Q: The target is a DUF2442 domain-containing protein from Cyclobacterium, and the binder is a nanobody, numbered sequentially.

Target: MSTLTDKKINRAKKVWFTEERLYVLLEDGREIGTPIEWFPKLRHASKEHLNNWRLIGGGIGIHWEGLDEDLSVNGLLK

Starting binder: QVQLQESGGGLVQAGGSLRLSCAASGSSSIIDEMGWYRQAPGKQREFVAISVGGRTDYAGSVKGRFTISRDNAKNTVYLQMNSLEPEDTAVYYCNVQWLVYFYWGQGTQVTVSA

Structure prediction before any mutation:
Amino acid sequence: MSTLTDKKINRAKKVWFTEERLYVLLEDGREIGTPIEWFPKLRHASKEHLNNWRLIGGGIGIHWEGLDEDLSVNGLLK
Amino acid sequence: QVQLQESGGGLVQAGGSLRLSCAASGSSSIIDEMGWYRQAPGKQREFVAISVGGRTDYAGSVKGRFTISRDNAKNTVYLQMNSLEPEDTAVYYCNVQWLVYFYWGQGTQVTVSA
Repeated sequence: MSTLTDKKINRAKKVWFTEERLYVLLEDGREIGTPIEWFPKLRHASKEHLNNWRLIGGGIGIHWEGLDEDLSVNGLLK
Repeated sequence: QVQLQESGGGLVQAGGSLRLSCAASGSSSIIDEMGWYRQAPGKQREFVAISVGGRTDYAGSVKGRFTISRDNAKNTVYLQMNSLEPEDTAVYYCNVQWLVYFYWGQGTQVTVSA
């Protein structure tokens, strides 16, 4: 029916990278992989900066310190 | 691009109330995810409340005292803050989700006097 998850507050548990992708593990067990090319600040960042992430609101969002990049977990699922 | 305008902050005595507002502009679509966060000096920005579609969630420290609401026609989110305590003193930020990003307001200061 709906392709949106707008009736659910999705939360990330952790984040990691390959050379080409950002991966997010959700609390419900799903993994999402997104091309890093969609996020120029992440694509051009050092490994140290990429690893310096923290969860916002218990996983509603993801913040990278020093990169000024804030991603929405629900936004990634849309 | 989305721009956020916060209002309603100020100085209030413990036990008092304030109502914060945040209007989102720059989008012709209804913004589905809107929320409130706060940051006290020397602390990380912490979650306060969120509204996603018809669901709401609150930080444990504010449940029963704060109420998030929204006016979808105006793309505006509100935070009604009752029974304020000095520990609620912080800069309050609204945020919205648009595409894959969070967008943040400039913040509004709330000070609860001892």

A: Nothing here is measured; all structures and outcomes come from prediction.

Q: My colleague thinks F102H, in CDR3, makes the binder bind more poorly. Is that true?

A: Yes, predicted binding is weaker. The binder's F102 rests against the target's I60, G61, L71 and S72 and makes a backbone hydrogen bond with target D70. The histidine variant has no reliable placement, perhaps because a polar ring suits this largely hydrophobic patch poorly. F102 stays.

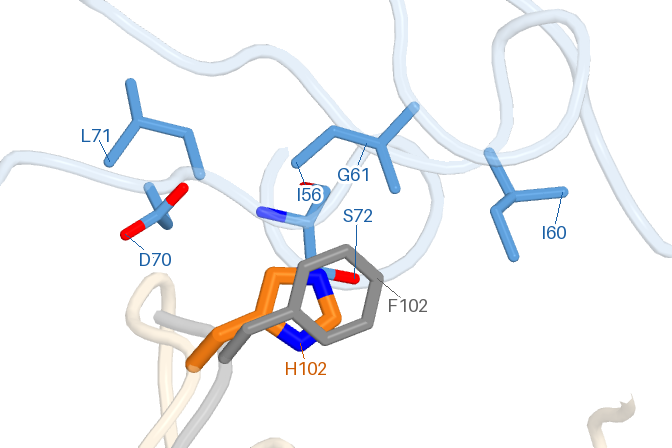
F102H near target I60, D70, L71 and S72, with the old side chain gray, the new one orange and target residues blue. Each close-up shows one of several predicted models, with close polar atoms joined by dashes; some don't hold up in repeat predictions, and the text doesn't count them.

Q: How do you rate I50K, in CDR2?

A: Very harmful, by the prediction. The binder's I50 lies against target I60, and with lysine the complex has no dependable arrangement. The likely cost is a positive charge in a close nonpolar contact. I50 is kept.

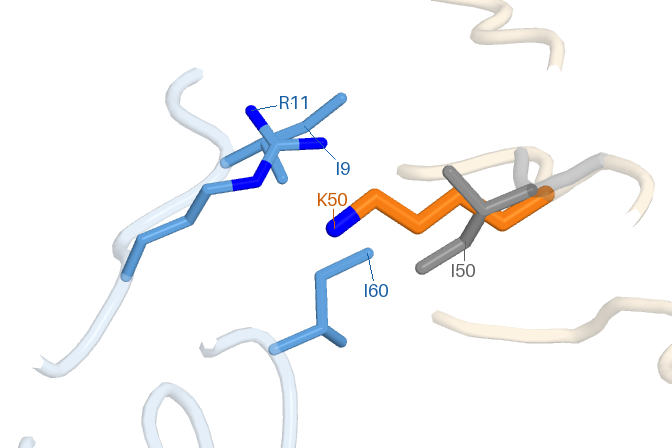
I50K, laid onto the earlier design's pose, with target I9, R11 and I60.

Q: Tighter or looser binding after D57A, also in CDR2?

A: Looser, as modelled. The binder's D57 forms a salt bridge with R11 in a target loop. Alanine cannot pair with that charge, and the variant's position on the target is uncertain. The bridge probably helps anchor CDR2, and D57 remains.

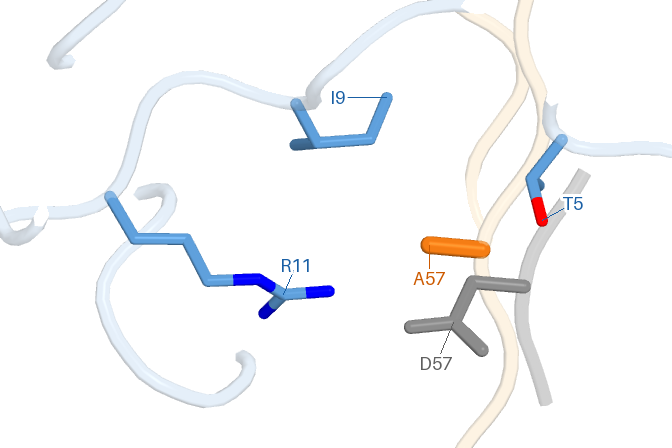
D57A with target T5, I9 and R11.

Q: What does the CDR2 mutation G53Y do to the strength of the complex?

A: Nothing notable is predicted. The binder's G53 has no consistent contact, whereas tyrosine leans on target K7 and hydrogen-bonds to target K78. Contacts with flexible loop lysines may simply be worth little. The working design keeps glycine.

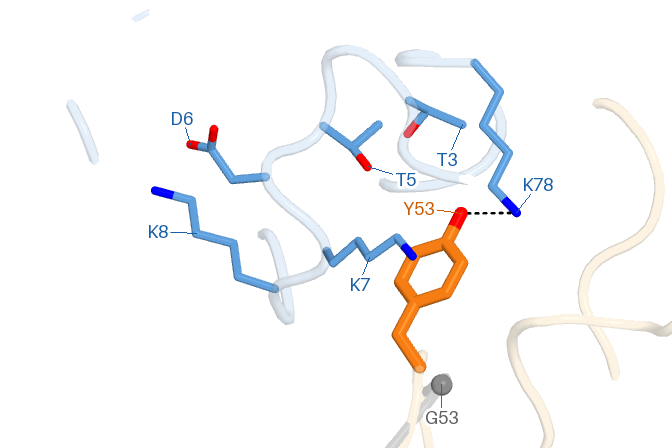
G53Y with target K7, K8, K78 and nearby residues.

Q: Tell me whether V100F, in CDR3, affects binding.

A: It seems to: predicted binding improves. The binder's V100 touches target F39 and L76 and makes a backbone hydrogen bond with target S72. Phenylalanine retains all of this and also reaches target W38, so a larger nonpolar side chain appears to cover the patch better. V100F joins the working design.

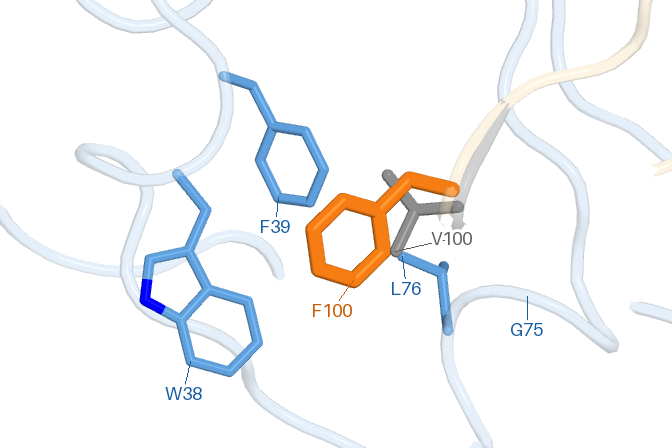
V100F with target W38, F39, G75 and L76.

Q: Is my colleague right that E33P, in CDR1, binds more poorly than the working design?

A: Yes, far more poorly in the prediction. The binder's E33 hydrogen-bonds to N74 in a target helix. Proline cannot supply that side-chain bond and also restricts the backbone. Either could explain why the variant finds no convincing fit. E33 stays.

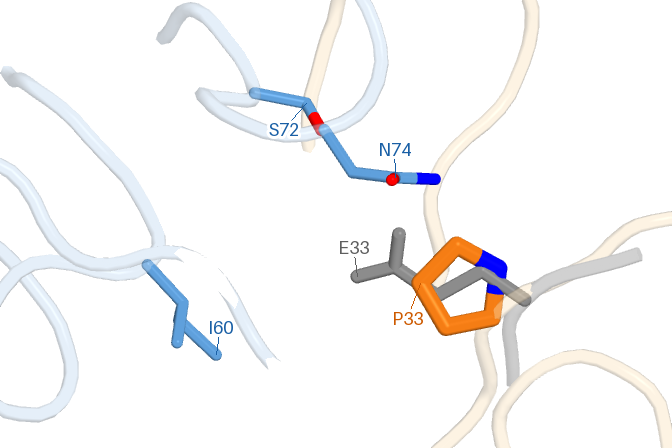
E33P with target I60, S72 and N74.

Q: Rate F100M as a change to the binder.

A: Most likely neutral, going by the model. Methionine keeps phenylalanine's contacts with target W38, F39 and L76, preserves the backbone bond to target S72, and adds target G75. This suggests that nonpolar reach matters more here than an aromatic ring. The working design retains F100.

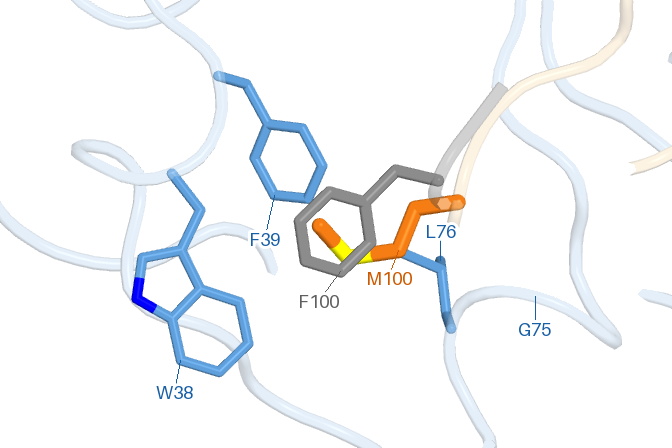
F100M with target W38, F39, G75 and L76.

Q: Is binding tighter or looser with D32Q, in CDR1?

A: Much looser, as computed. In the working design, the binder's D32 forms a salt bridge with target K78. Glutamine is longer and uncharged, and the variant cannot be placed with confidence. Negative charge probably matters beside this lysine, and D32 is retained.

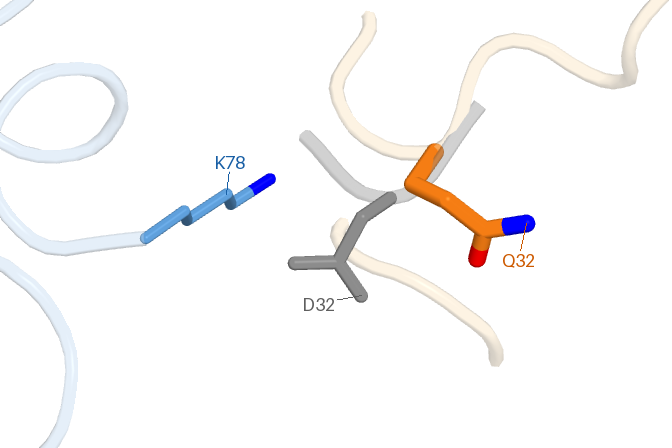
D32Q with target K78.

Q: What does F102I do to the complex?

A: It weakens it, in the prediction. Isoleucine keeps phenylalanine's contacts with target I60, L71 and S72 and the backbone bond to target D70, but loses target G61.

The rest of the interface shifts too. The binder's F47 comes away from target G57 and I60, and its I50 also leaves target I60. In exchange, binder Y37 meets target I60, binder E33 forms a salt bridge with target K78, and binder Q97 hydrogen-bonds to target S72. Isoleucine branches close to the backbone, which may disturb the fit more than these gains repay. F102 stays.

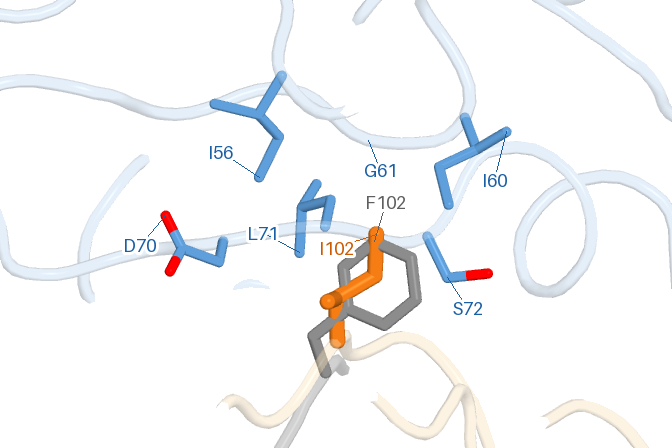
F102I with target I56, I60, G61, D70, L71 and S72.

Q: Does R55V, in CDR2, affect how the binder binds?

A: It seems to: modelled binding is stronger. The binder's R55 lies against target K7, while valine touches both K7 and I9 of that loop. The gain may come from the added hydrophobic contact, from removing a positive charge beside a lysine, or from both. R55V is carried forward.

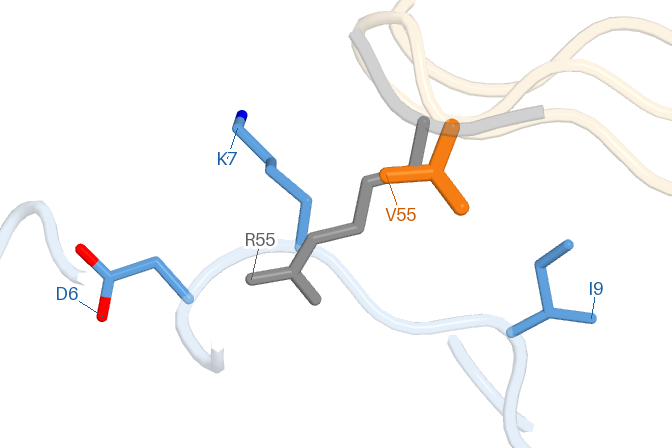
R55V with target D6, K7 and I9.

Q: My colleague expects Q97D, in CDR3, to bind more poorly than the working design. Does it?

A: Yes, the prediction agrees. The binder's Q97 sits against target S72 and G75 and hydrogen-bonds to target K78. Aspartate still touches that serine, adds a hydrogen bond to it and forms a salt bridge with the lysine, but no longer reaches the glycine. The lost packing and the cost of drawing a charge away from water may outweigh the new bonds. Q97 remains.

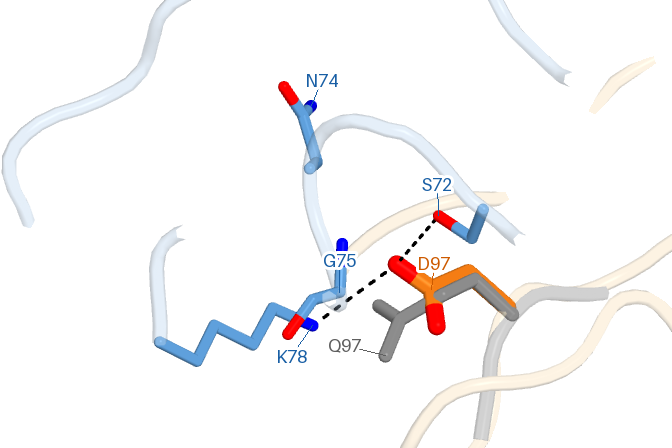
Q97D with target S72, N74, G75 and K78.

Q: How would you rate E33H?

A: Strongly harmful, according to the model. The glutamate that hydrogen-bonds to target N74 is gone, and no trustworthy pose emerges. Histidine can form hydrogen bonds and lacks proline's backbone constraint, so the two results together point to a need for glutamate's charge or geometry. E33 is kept.

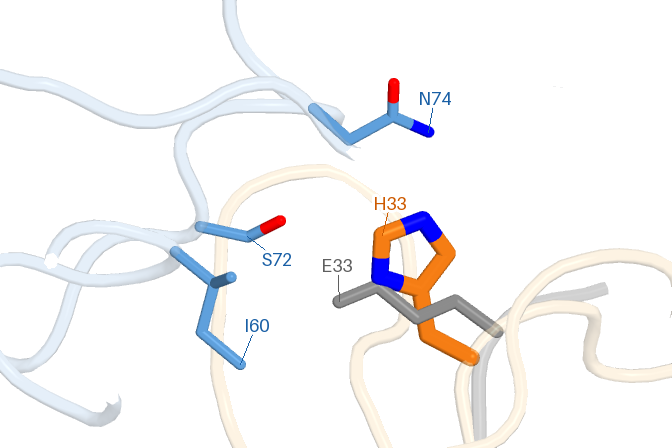
E33H with target I60, S72 and N74.

Q: Tighter or looser after T56S, in CDR2?

A: Neither, really, as predicted. Threonine and serine both only graze target I9, so the missing methyl group seems to matter little. The variant also gains a salt bridge from binder D32 to target K78, a contact that comes and goes between models. T56 stays.

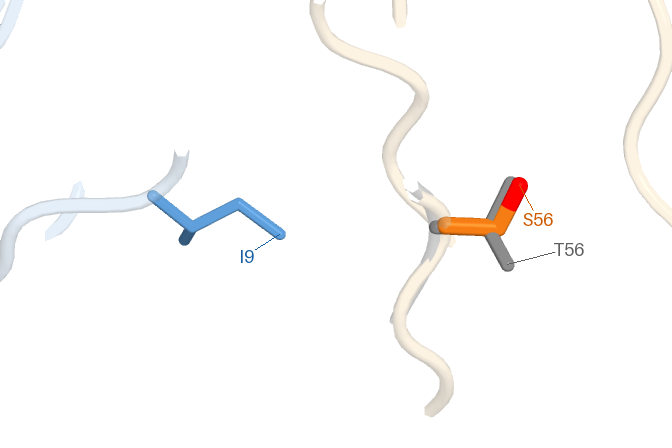
T56S with target I9.

Q: What does I50M do to the strength of the complex?

A: It is predicted to weaken it greatly. The binder's I50 now touches both I9 and I60 of the target, and the methionine variant has no well-defined pose. Since methionine is nonpolar, charge is probably not the whole story behind the lysine result. Both replacements are long and flexible, and the site seems to prefer isoleucine's compact, branched shape. I50 remains.

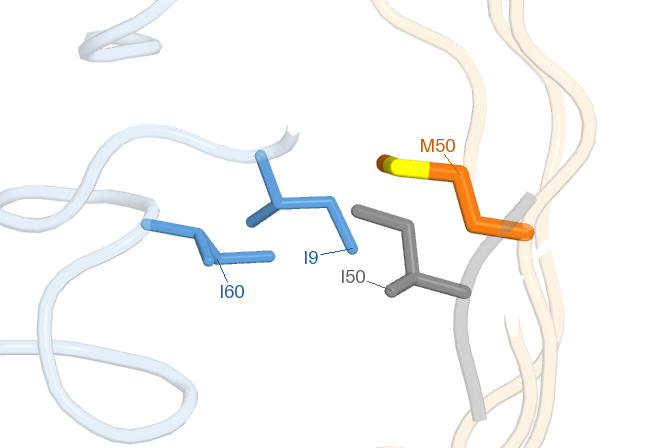
I50M with target I9 and I60.

Q: Tell me whether F102N changes binding.

A: It appears to: computed binding is far weaker. Asparagine replaces the ring lying against target I60, G61, L71 and S72 with a small polar amide, and the binder's placement becomes uncertain. As with histidine, polarity seems poorly tolerated here. F102 is retained.

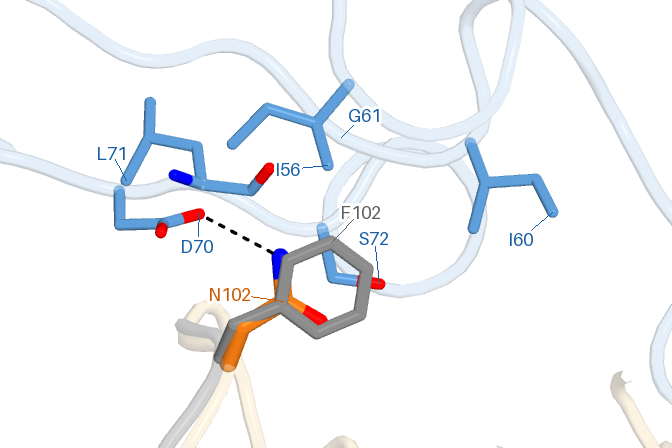
F102N with target I56, I60, G61, D70, L71 and S72.

Q: Is it true, as my colleague thinks, that F102L binds more poorly than the working design?

A: No, it is predicted to bind far more strongly. Leucine keeps the contact with target S72 and the backbone bond to target D70. It gives up phenylalanine's contacts with target I60, G61 and L71 and meets target I56 instead.

Those contacts alone don't explain so large a gain. Leucine is nonpolar, unlike histidine and asparagine, smaller than phenylalanine, and branched farther out than isoleucine, which may let CDR3 sit more comfortably against the target's strands. F102L enters the working design.

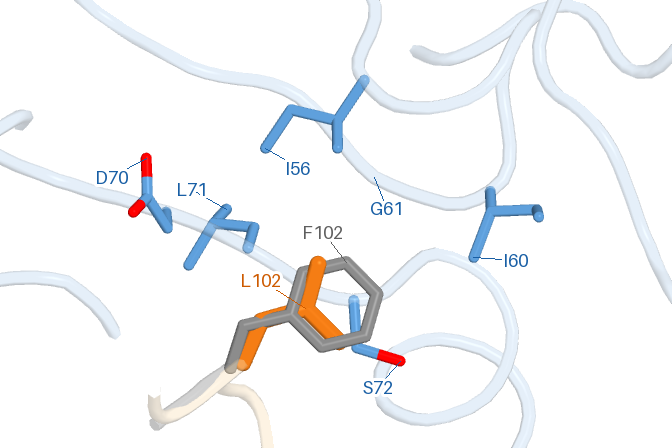
F102L with target I56, I60, G61, D70, L71 and S72.

Q: Rate Q97D on this background.

A: Most likely harmful again, in the prediction. As before, aspartate gains a hydrogen bond to target S72 and a salt bridge with target K78 but loses glutamine's contact with target G75. This time the binder's L102 also parts from target I56. The repeated result suggests that the longer, neutral side chain fits better, and Q97 stays.

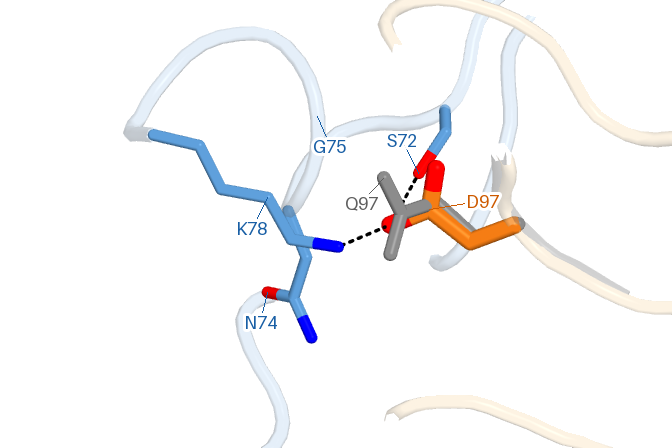
Q97D in the L102 background, with target S72, N74, G75 and K78.

Q: Which design comes out best overall?

A: The one carrying R55V, V100F and F102L. It is predicted to bind far better than the starting binder, and its interface is modelled with confidence.

Final binder: QVQLQESGGGLVQAGGSLRLSCAASGSSSIIDEMGWYRQAPGKQREFVAISVGGVTDYAGSVKGRFTISRDNAKNTVYLQMNSLEPEDTAVYYCNVQWLFYLYWGQGTQVTVSA

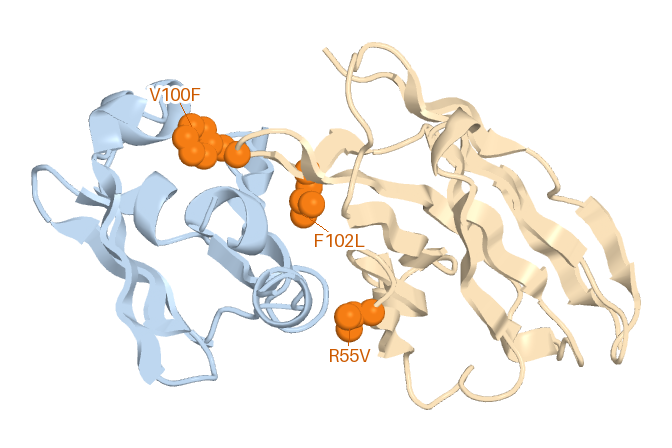
The whole final complex, with the target pale blue, the binder pale orange and the side chains that differ from the start as orange spheres.

Q: What does this target want from a binder?

A: The predictions favor nonpolar side chains of the proper shape on a CDR3 whose backbone bonds to target D70 and S72. Binder position 100 does well with phenylalanine or methionine reaching target W38 and F39. Position 102 does best with leucine against target I56. In CDR2, the predictions favor isoleucine at 50, touching target I9 and I60, and valine at 55, beside target I9. The binder's framework residues Y37, F47 and W104 add packing around target I56, G57 and I60, though none is varied here.

Around this core, the predictions favor keeping four polar binder residues. D57 pairs with target R11, E33 bonds to target N74, and Q97 bonds to target K78. D32 pairs with a target lysine, which is K7 in the final design. Binder positions 53 and 56 tolerate the one mutation tried at each.

They argue against polar residues or isoleucine at binder position 102, long flexible side chains at 50, and removing the acids at 32, 33 or 57. They also disfavor aspartate at 97, where an added salt bridge comes with weaker predicted binding.